Interviewer: The target is a MarR family DNA-binding transcriptional regulator from Gammaproteobacteria: MHSWECIVKIFAMNNRTELLGGAIHKLAVCYQQLSGRFNRVLEPLSLNMTQMSLLTHFAWNPGQRETIGQLAEVMLMNQPAVTKAVKSMANMAWLVKIKDEHDARVTHLQVTEAGLRQLELAREQCLPILQQAFAGLNDKELGLLIGLLSSPVKNLTQD

The starting design is a 63-residue minibinder: DRFDKYFYAALRVMAIGEQLREYAREIKRLRRRGKDREAREVARQYRKLERRFRKLLAYLARL

Structure prediction before any mutation:
Amino acid sequence: MHSWECIVKIFAMNNRTELLGGAIHKLAVCYQQLSGRFNRVLEPLSLNMTQMSLLTHFAWNPGQRETIGQLAEVMLMNQPAVTKAVKSMANMAWLVKIKDEHDARVTHLQVTEAGLRQLELAREQCLPILQQAFAGLNDKELGLLIGLLSSPVKNLTQD
Amino acid sequence: DRFDKYFYAALRVMAIGEQLREYAREIKRLRRRGKDREAREVARQYRKLERRFRKLLAYLARL
């Protein structure tokens, strides 16, 4: 009698553990493959994900002018990484340097029309990757997936 | 509009993750070459970025 209840608990525990392993396996592989494919389509556009993130920030804040320090703070990134990305984008004329109206020693950055066009091209190259990755799911299944993933996201963001 | 918000949030997460991995690799290279002072400097940058990343992830979880 008692040994049967122990067996059922052990079986149930092993089954859930196997499912947890399968879930983390699929999440890890999917994430890495998406990241790798995004990088491969961005490389011919002379972009990396950091630069694309910076361009997106400016696209959502039209007319915004920011120093490198302000960008690092808003983007929650280290200033050396932002400096490197900004130097590259300025060389490509995707950003321009604008002197501060009150202190000419202070330089702000603003996105150019060319930078916004480059972001649009990047979007066009990345979207088919998502379409291919989820082509086997209909809209209901994709909506269910989003809902199911929201639970571990919520559980892991507590602190 | 909503697609762009989610998609660019994901790219931002991926970009910072890649940078953390680059720092980790550089720390290992420097330690193997006996450059401990330089390794500690990169480790400080790693920890600073990792703390900022946690805050970003908490913010994005509400997105």

Where do they meet?

Designer: The binder's first helix lies across a largely hydrophobic surface that includes target F38, M49, M52 and L130. Its second helix reaches the target loop from L76 to N78. All structures and binding effects here are computed, with none measured experimentally. Each design modifies the best one so far, called the template.

Interviewer: What happens with D4P and R12M?

Designer: Binder D4 forms a salt bridge with target R123, and binder R12 hydrogen-bonds to the backbone of target V74. The pair is predicted to weaken binding. Both interactions disappear, as does the contact between binder F7 and target L130. Losing the charged groups probably matters, and proline may also disturb the helix.

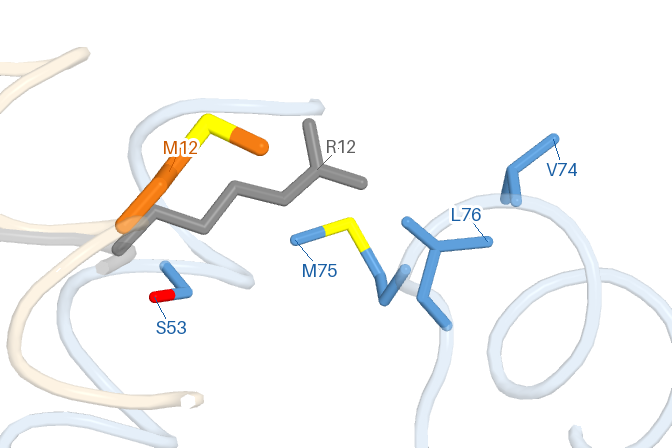
R12M near target S53, V74 and M75, with the old side chain gray, the new one orange and target residues blue. Dashes in these pictures mark polar contacts in a single prediction; the discussion ignores those that don't recur across predictions.

Interviewer: How about F3L with L49F?

Designer: F3 rests against target R123, L127 and L130, while binder L49 grazes target L76. Predicted binding is weaker. The new leucine only brushes target L127, though the new phenylalanine meets target M77 and N78. That gain may not repay the loss of a broad ring at position 3.

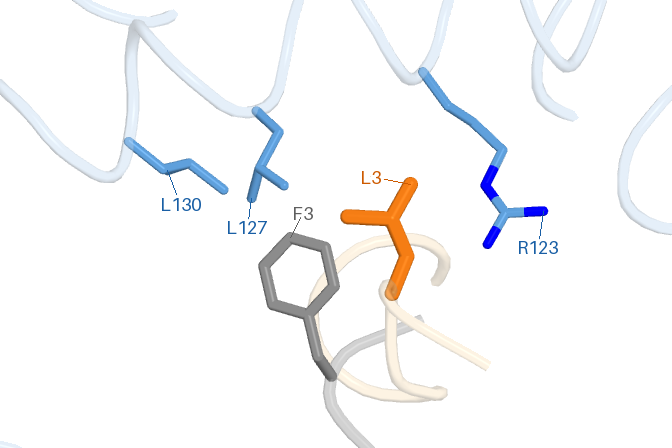
F3L beside target R123, L127 and L130.

Interviewer: And M14S with E18R?

Designer: M14 nestles among target Y31, S35, F38 and M49, and binder E18 hydrogen-bonds to target S35 and N39. This design is predicted to bind far worse. It cannot be placed reliably, so its contacts are unknown. Serine plausibly leaves a hydrophobic space empty, while arginine cannot accept hydrogen bonds as glutamate does.

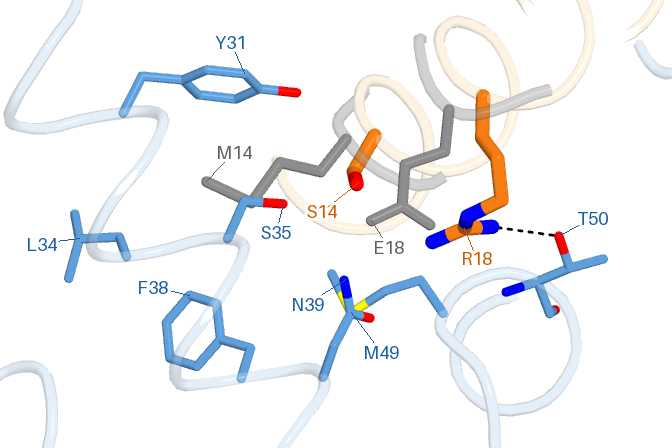
M14S and E18R with target Y31, S35, F38, N39 and M49.

Interviewer: What do Y8H and Q45E do?

Designer: Y8 contacts target M52, T56, W60 and L119, whereas binder Q45 just reaches target N78. Predicted binding is improved, and both replacements enter the template. Histidine sits against target S53, T56 and W60. Glutamate hydrogen-bonds to target N78, including through backbone, and binder K48 settles against that residue too, although binder R12 loses its bond to target V74. A firmer hold on the loop could explain the gain, but neither replacement is tested alone.

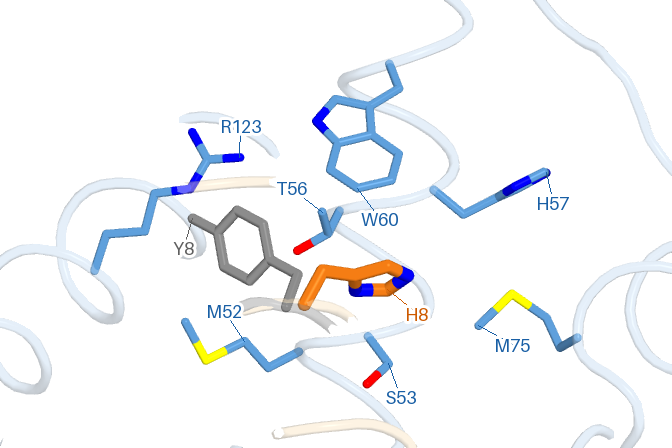
Y8H among target M52, S53, T56 and W60.

Interviewer: What about A15I, L49F and L57S?

Designer: A15 lies against target M49 and T50, binder L49 meets target N78, and binder L57 skims target T157. The combination is predicted to be deleterious. Isoleucine adds target M77, phenylalanine shifts to target L76 and M77, and serine stays in light contact. Binder E45 loses its bonds to target N78, suggesting that the extra bulk changes the fit against the loop.

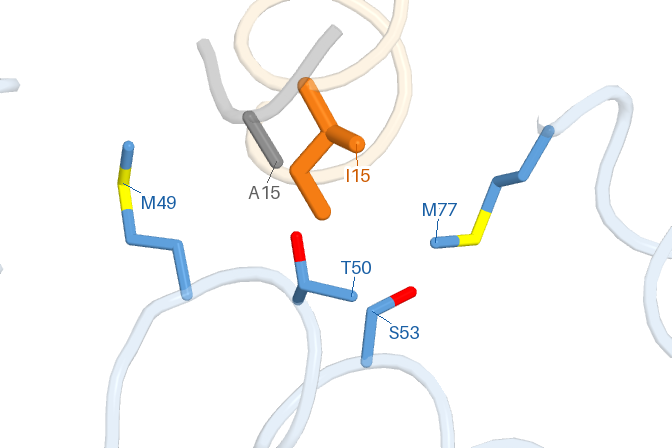
A15I facing target M49, T50 and M77.

Interviewer: How do F7H, V13E and M14I fare?

Designer: F7 sits among target F38, M52, C126 and L130. Binder V13 brushes target Y31, and binder M14 fills the neighboring patch. Predicted binding is greatly reduced, and no dependable placement emerges. I suspect that added polarity and a branched side chain suit this hydrophobic surface poorly, but there are no contacts to check.

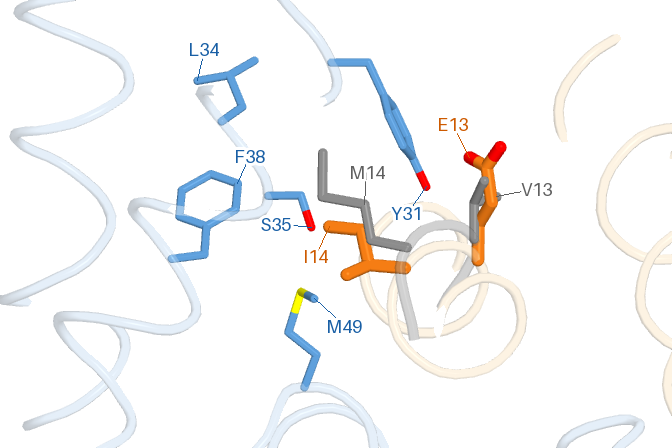
M14I and V13E laid onto the template's pose, near target Y31, F38 and M49.

Interviewer: What comes of K5R, Y59E and L60V?

Designer: K5 lightly touches target W60, and binder Y59 and L60 have no consistent target partner. These replacements are predicted to strengthen binding, so all three join the template. Arginine now lies against target W60, glutamate grazes target L76, and valine stays clear. Arginine's flat, charged end suits a tryptophan ring, which offers a likely explanation, though the other changes may contribute.

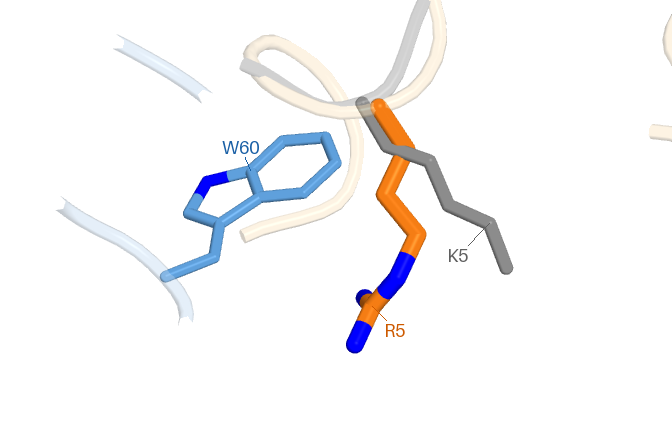
K5R beside target W60.

Interviewer: And Q19D with R52A?

Designer: Q19 has no regular contact, but binder R52 hydrogen-bonds to the backbones of target A72 and M77 and leans on target L76 and M77. Predicted binding is reduced. Alanine retains only target L76, and aspartate just reaches target T50. The missing backbone bonds are the likeliest cost.

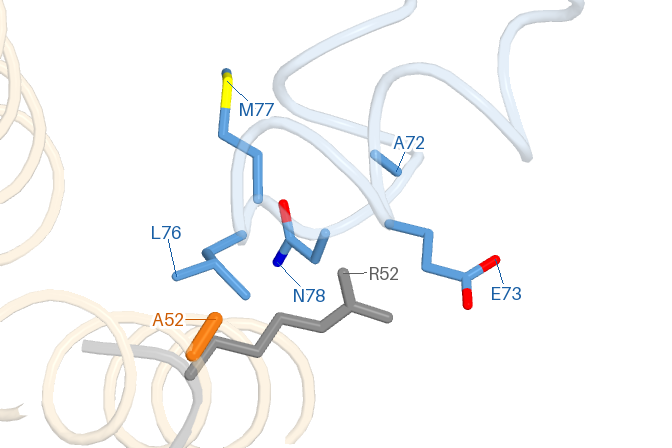
R52A near target A72, L76 and M77.

Interviewer: What about R12L and R52F?

Designer: In this template, R12 bonds to the backbones of target V74 and M75, while binder R52 holds target A72 and M77. Predicted binding is much weaker. Leucine touches target M75 and phenylalanine touches target L76, but neither side chain can donate a hydrogen bond. Contact with target N78 also thins. Hydrophobic packing seems a poor substitute for the arginines' bonds.

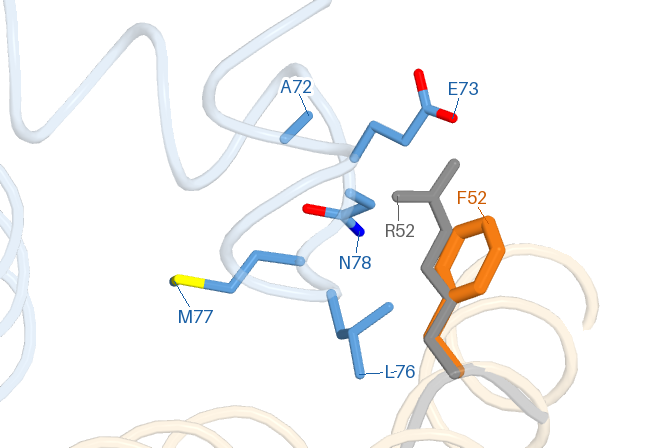
R52F with target A72, L76, M77 and N78.

Interviewer: What happens with G17Q, E22D and R52A?

Designer: Of the original three, only R52 steadily engages the target, at A72, L76 and M77. The design is predicted to bind worse. Alanine again loses the backbone bonds, glutamine brushes target Y31, and aspartate stays clear. New hydrogen bonds from binder Q19 and Y23 to target T50 and N78, respectively, apparently fail to compensate.

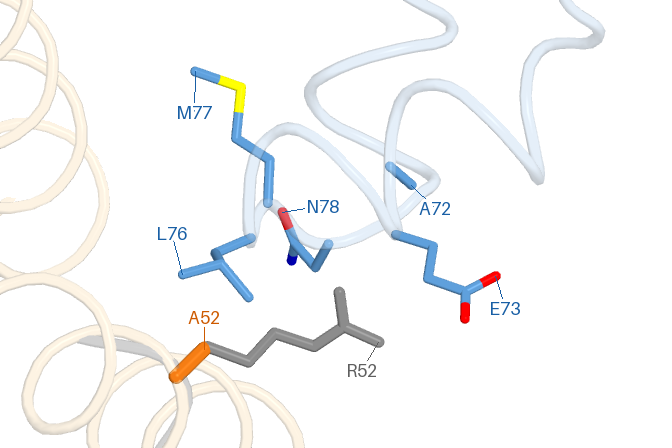
R52A alongside target A72 and loop residues L76 to N78.

Interviewer: How about L11Y and E45Q?

Designer: L11 rests on target M49 and M52, and binder E45 bonds to target N78. The pair is predicted to weaken binding. Yet tyrosine keeps both methionines, adds target S53 and hydrogen-bonds to target T56, while glutamine preserves the bonds to target N78. The contacts do not explain this result, though crowding or the lost charge might.

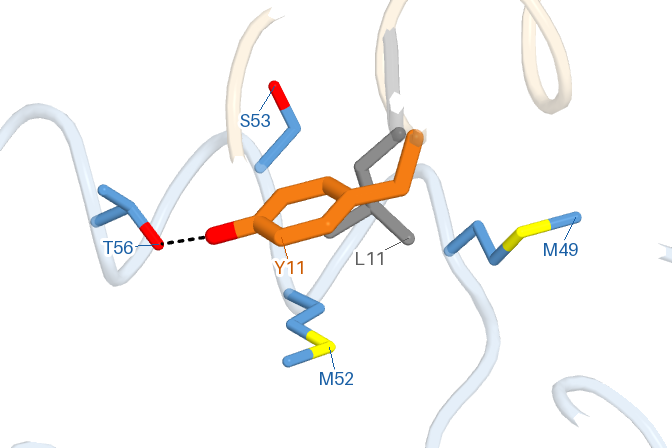
L11Y among target M49, M52, S53 and T56.

Interviewer: And R12E with R21S?

Designer: R12 holds the backbones of target V74 and M75, while binder R21 skims target Y31 and Q32. This is predicted to be strongly deleterious. Glutamate merely grazes target S53, serine has no steady partner, and binder E45 releases target N78. Backbone carbonyl oxygens need hydrogen-bond donors, so a carboxylate at position 12 is probably a poor match.

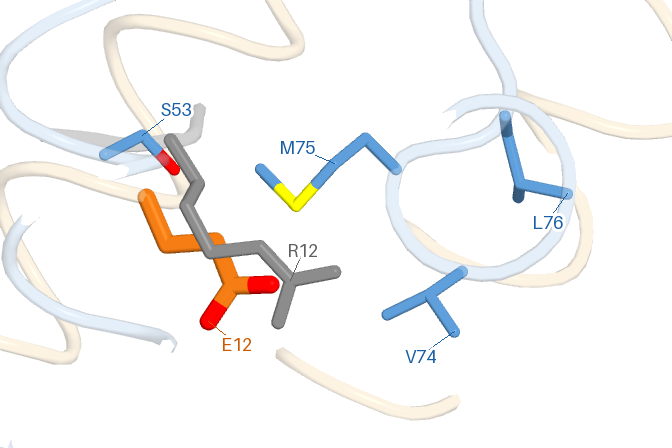
R12E near target S53, V74 and M75.

Interviewer: What do H8M and K55V do?

Designer: H8 contacts target S53, T56 and W60, and binder K55 lies against target L76. Predicted binding is essentially unchanged, and the template stays. Both new side chains keep the same partners. These positions may need suitable packing more than histidine's ring or lysine's charge.

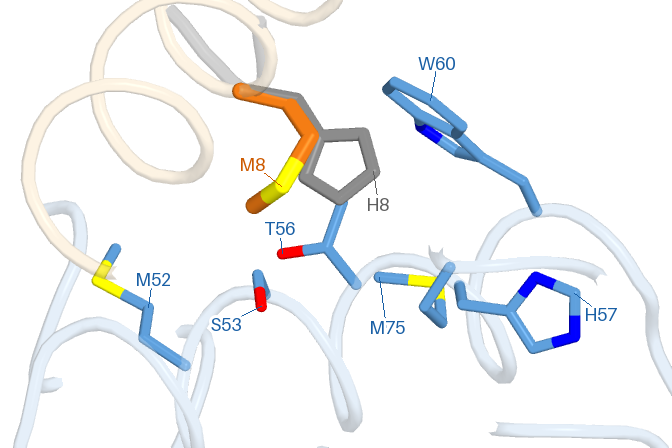
H8M beside target S53, T56 and W60.

Interviewer: What about A10L, R37A and R52A?

Designer: Binder A10 and R37 lack steady target contacts, while R52 makes its bonds to target A72 and M77. Predicted binding is weaker. Leucine gains target F38 and position 37 stays clear, but the bonds from binder positions 52 and 45 vanish. Three different combinations containing R52A now fall short, which implicates that replacement without isolating it.

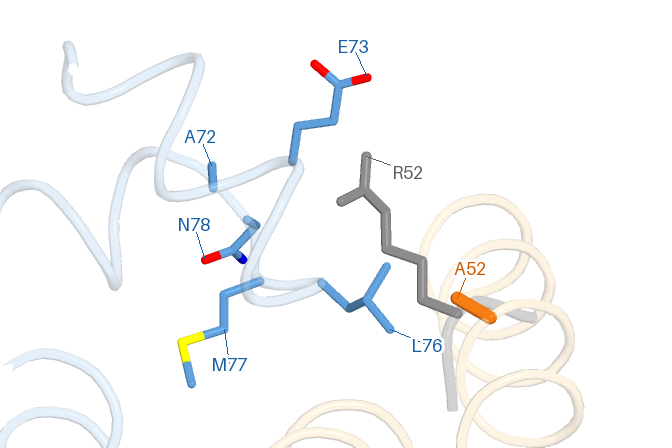
R52A facing target A72, L76, M77 and N78.

Interviewer: How do M14I and A15L fare?

Designer: M14 spans target Y31, S35, F38 and M49, and binder A15 sits against target M49 and T50. The design is predicted to bind much worse. Isoleucine loses target S35 and F38, while leucine keeps alanine's partners. Hydrogen bonds to target N39 and N78 disappear, although others form. Isoleucine may lack methionine's reach, and leucine may shift the helix, since the design containing A15I also loses the bonds to target N78.

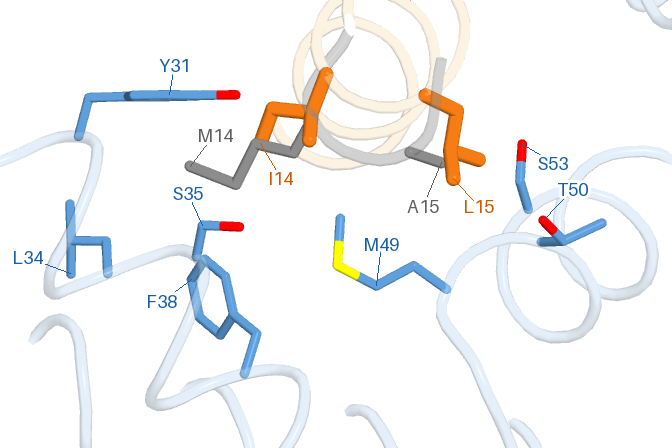
M14I and A15L with target Y31, S35, F38, M49 and T50.

Interviewer: And R5K, R21L and Y23K?

Designer: R5 lies on target W60. Binder R21 brushes target Y31 and Q32, and binder Y23 brushes target N78. Predicted binding is reduced. Lysine at position 5 only grazes the tryptophan, leucine loses contact, and position 23 remains peripheral. This fits the earlier suggestion that arginine suits target W60 better, although other replacements again accompany the change.

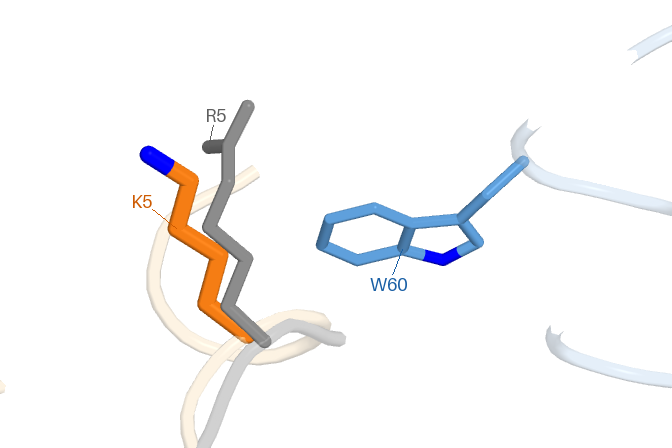
R5K next to target W60.

Interviewer: What comes of A15G and E18F?

Designer: A15 contacts target M49 and T50, and binder E18 hydrogen-bonds to target N39. Together the replacements are predicted to weaken binding. Both new residues make only faint contact with those partners. Glycine removes a methyl group and tends to loosen helices, while phenylalanine cannot supply the hydrogen bond, so either could be responsible.

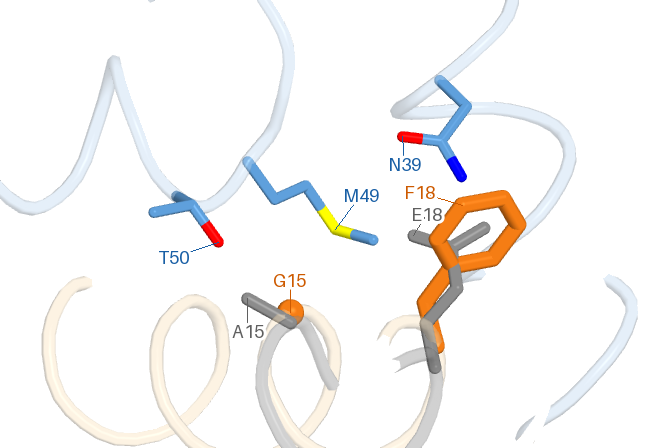
E18F and A15G near target N39, M49 and T50.

Interviewer: How about F7Q, K48R and E59A?

Designer: F7 fits among target F38, M52, C126 and L130. Binder K48 rests on target N78, and binder E59 skims target L76. Predicted binding is far weaker. Glutamine only brushes target M52, R123 and C126, arginine scarcely reaches target N78, and alanine loses contact. Removing the hydrophobic ring is probably the main cost, consistent with the design containing F7H.

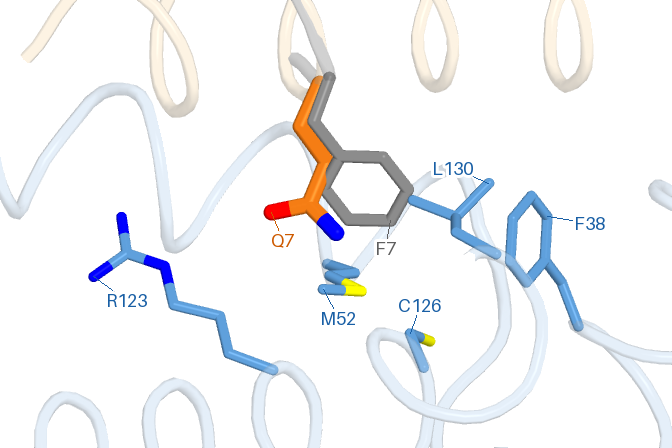
F7Q among target F38, M52, C126 and L130.

Interviewer: What happens with R12Y and E18Y?

Designer: R12 bonds to the backbones of target V74 and M75, and binder E18 to target N39. The pair is predicted to be severely deleterious. Its placement is too uncertain to assign contacts. Rigid tyrosine rings may be unable to reproduce the hydrogen bonds of the flexible, charged originals.

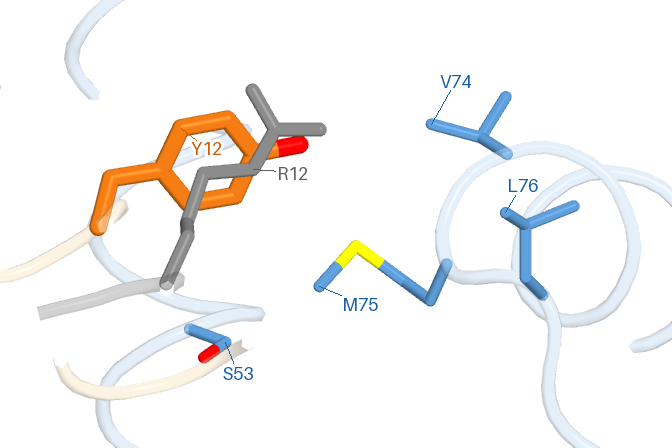
R12Y beside target S53, V74 and M75.

Interviewer: Which design comes out best overall?

Designer: The template carrying K5R, Y8H, Q45E, Y59E and L60V, which has a confidently modelled interface and is predicted to bind better than the start: DRFDRYFHAALRVMAIGEQLREYAREIKRLRRRGKDREAREVAREYRKLERRFRKLLAEVARL

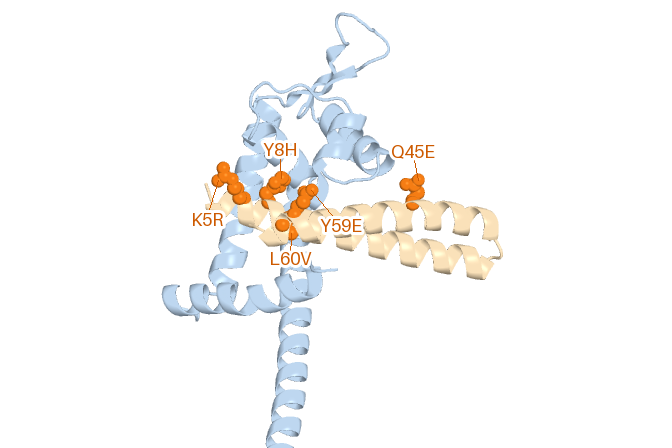
The whole final complex, with the target pale blue, the binder pale orange and side chains that differ from the start as orange spheres.

Interviewer: What does this target want from a binder?

Designer: Because the replacements come in groups, the preferences at single positions are inferences. The predictions favor a hydrophobic stripe on the binder's first helix: phenylalanines at 3 and 7 near target L130, leucine at 11 against target M49 and M52, a long methionine at 14 reaching target F38, and a small alanine at 15.

Around that stripe, they favor arginines at 12 and 52 to bond with the target backbone in and before the loop, and another at 5 against target W60. Aspartate at 4 pairs with target R123, while glutamates at 18 and 45 hydrogen-bond to target N39 and N78. Binder position 8 appears to accept histidine or methionine, and 55 lysine or valine.

The predictions argue against polar residues at 7, shorter side chains at 14, extra bulk at 11 or 15, and trading the hydrogen bonds at 12, 18 or 52 for hydrophobic contact.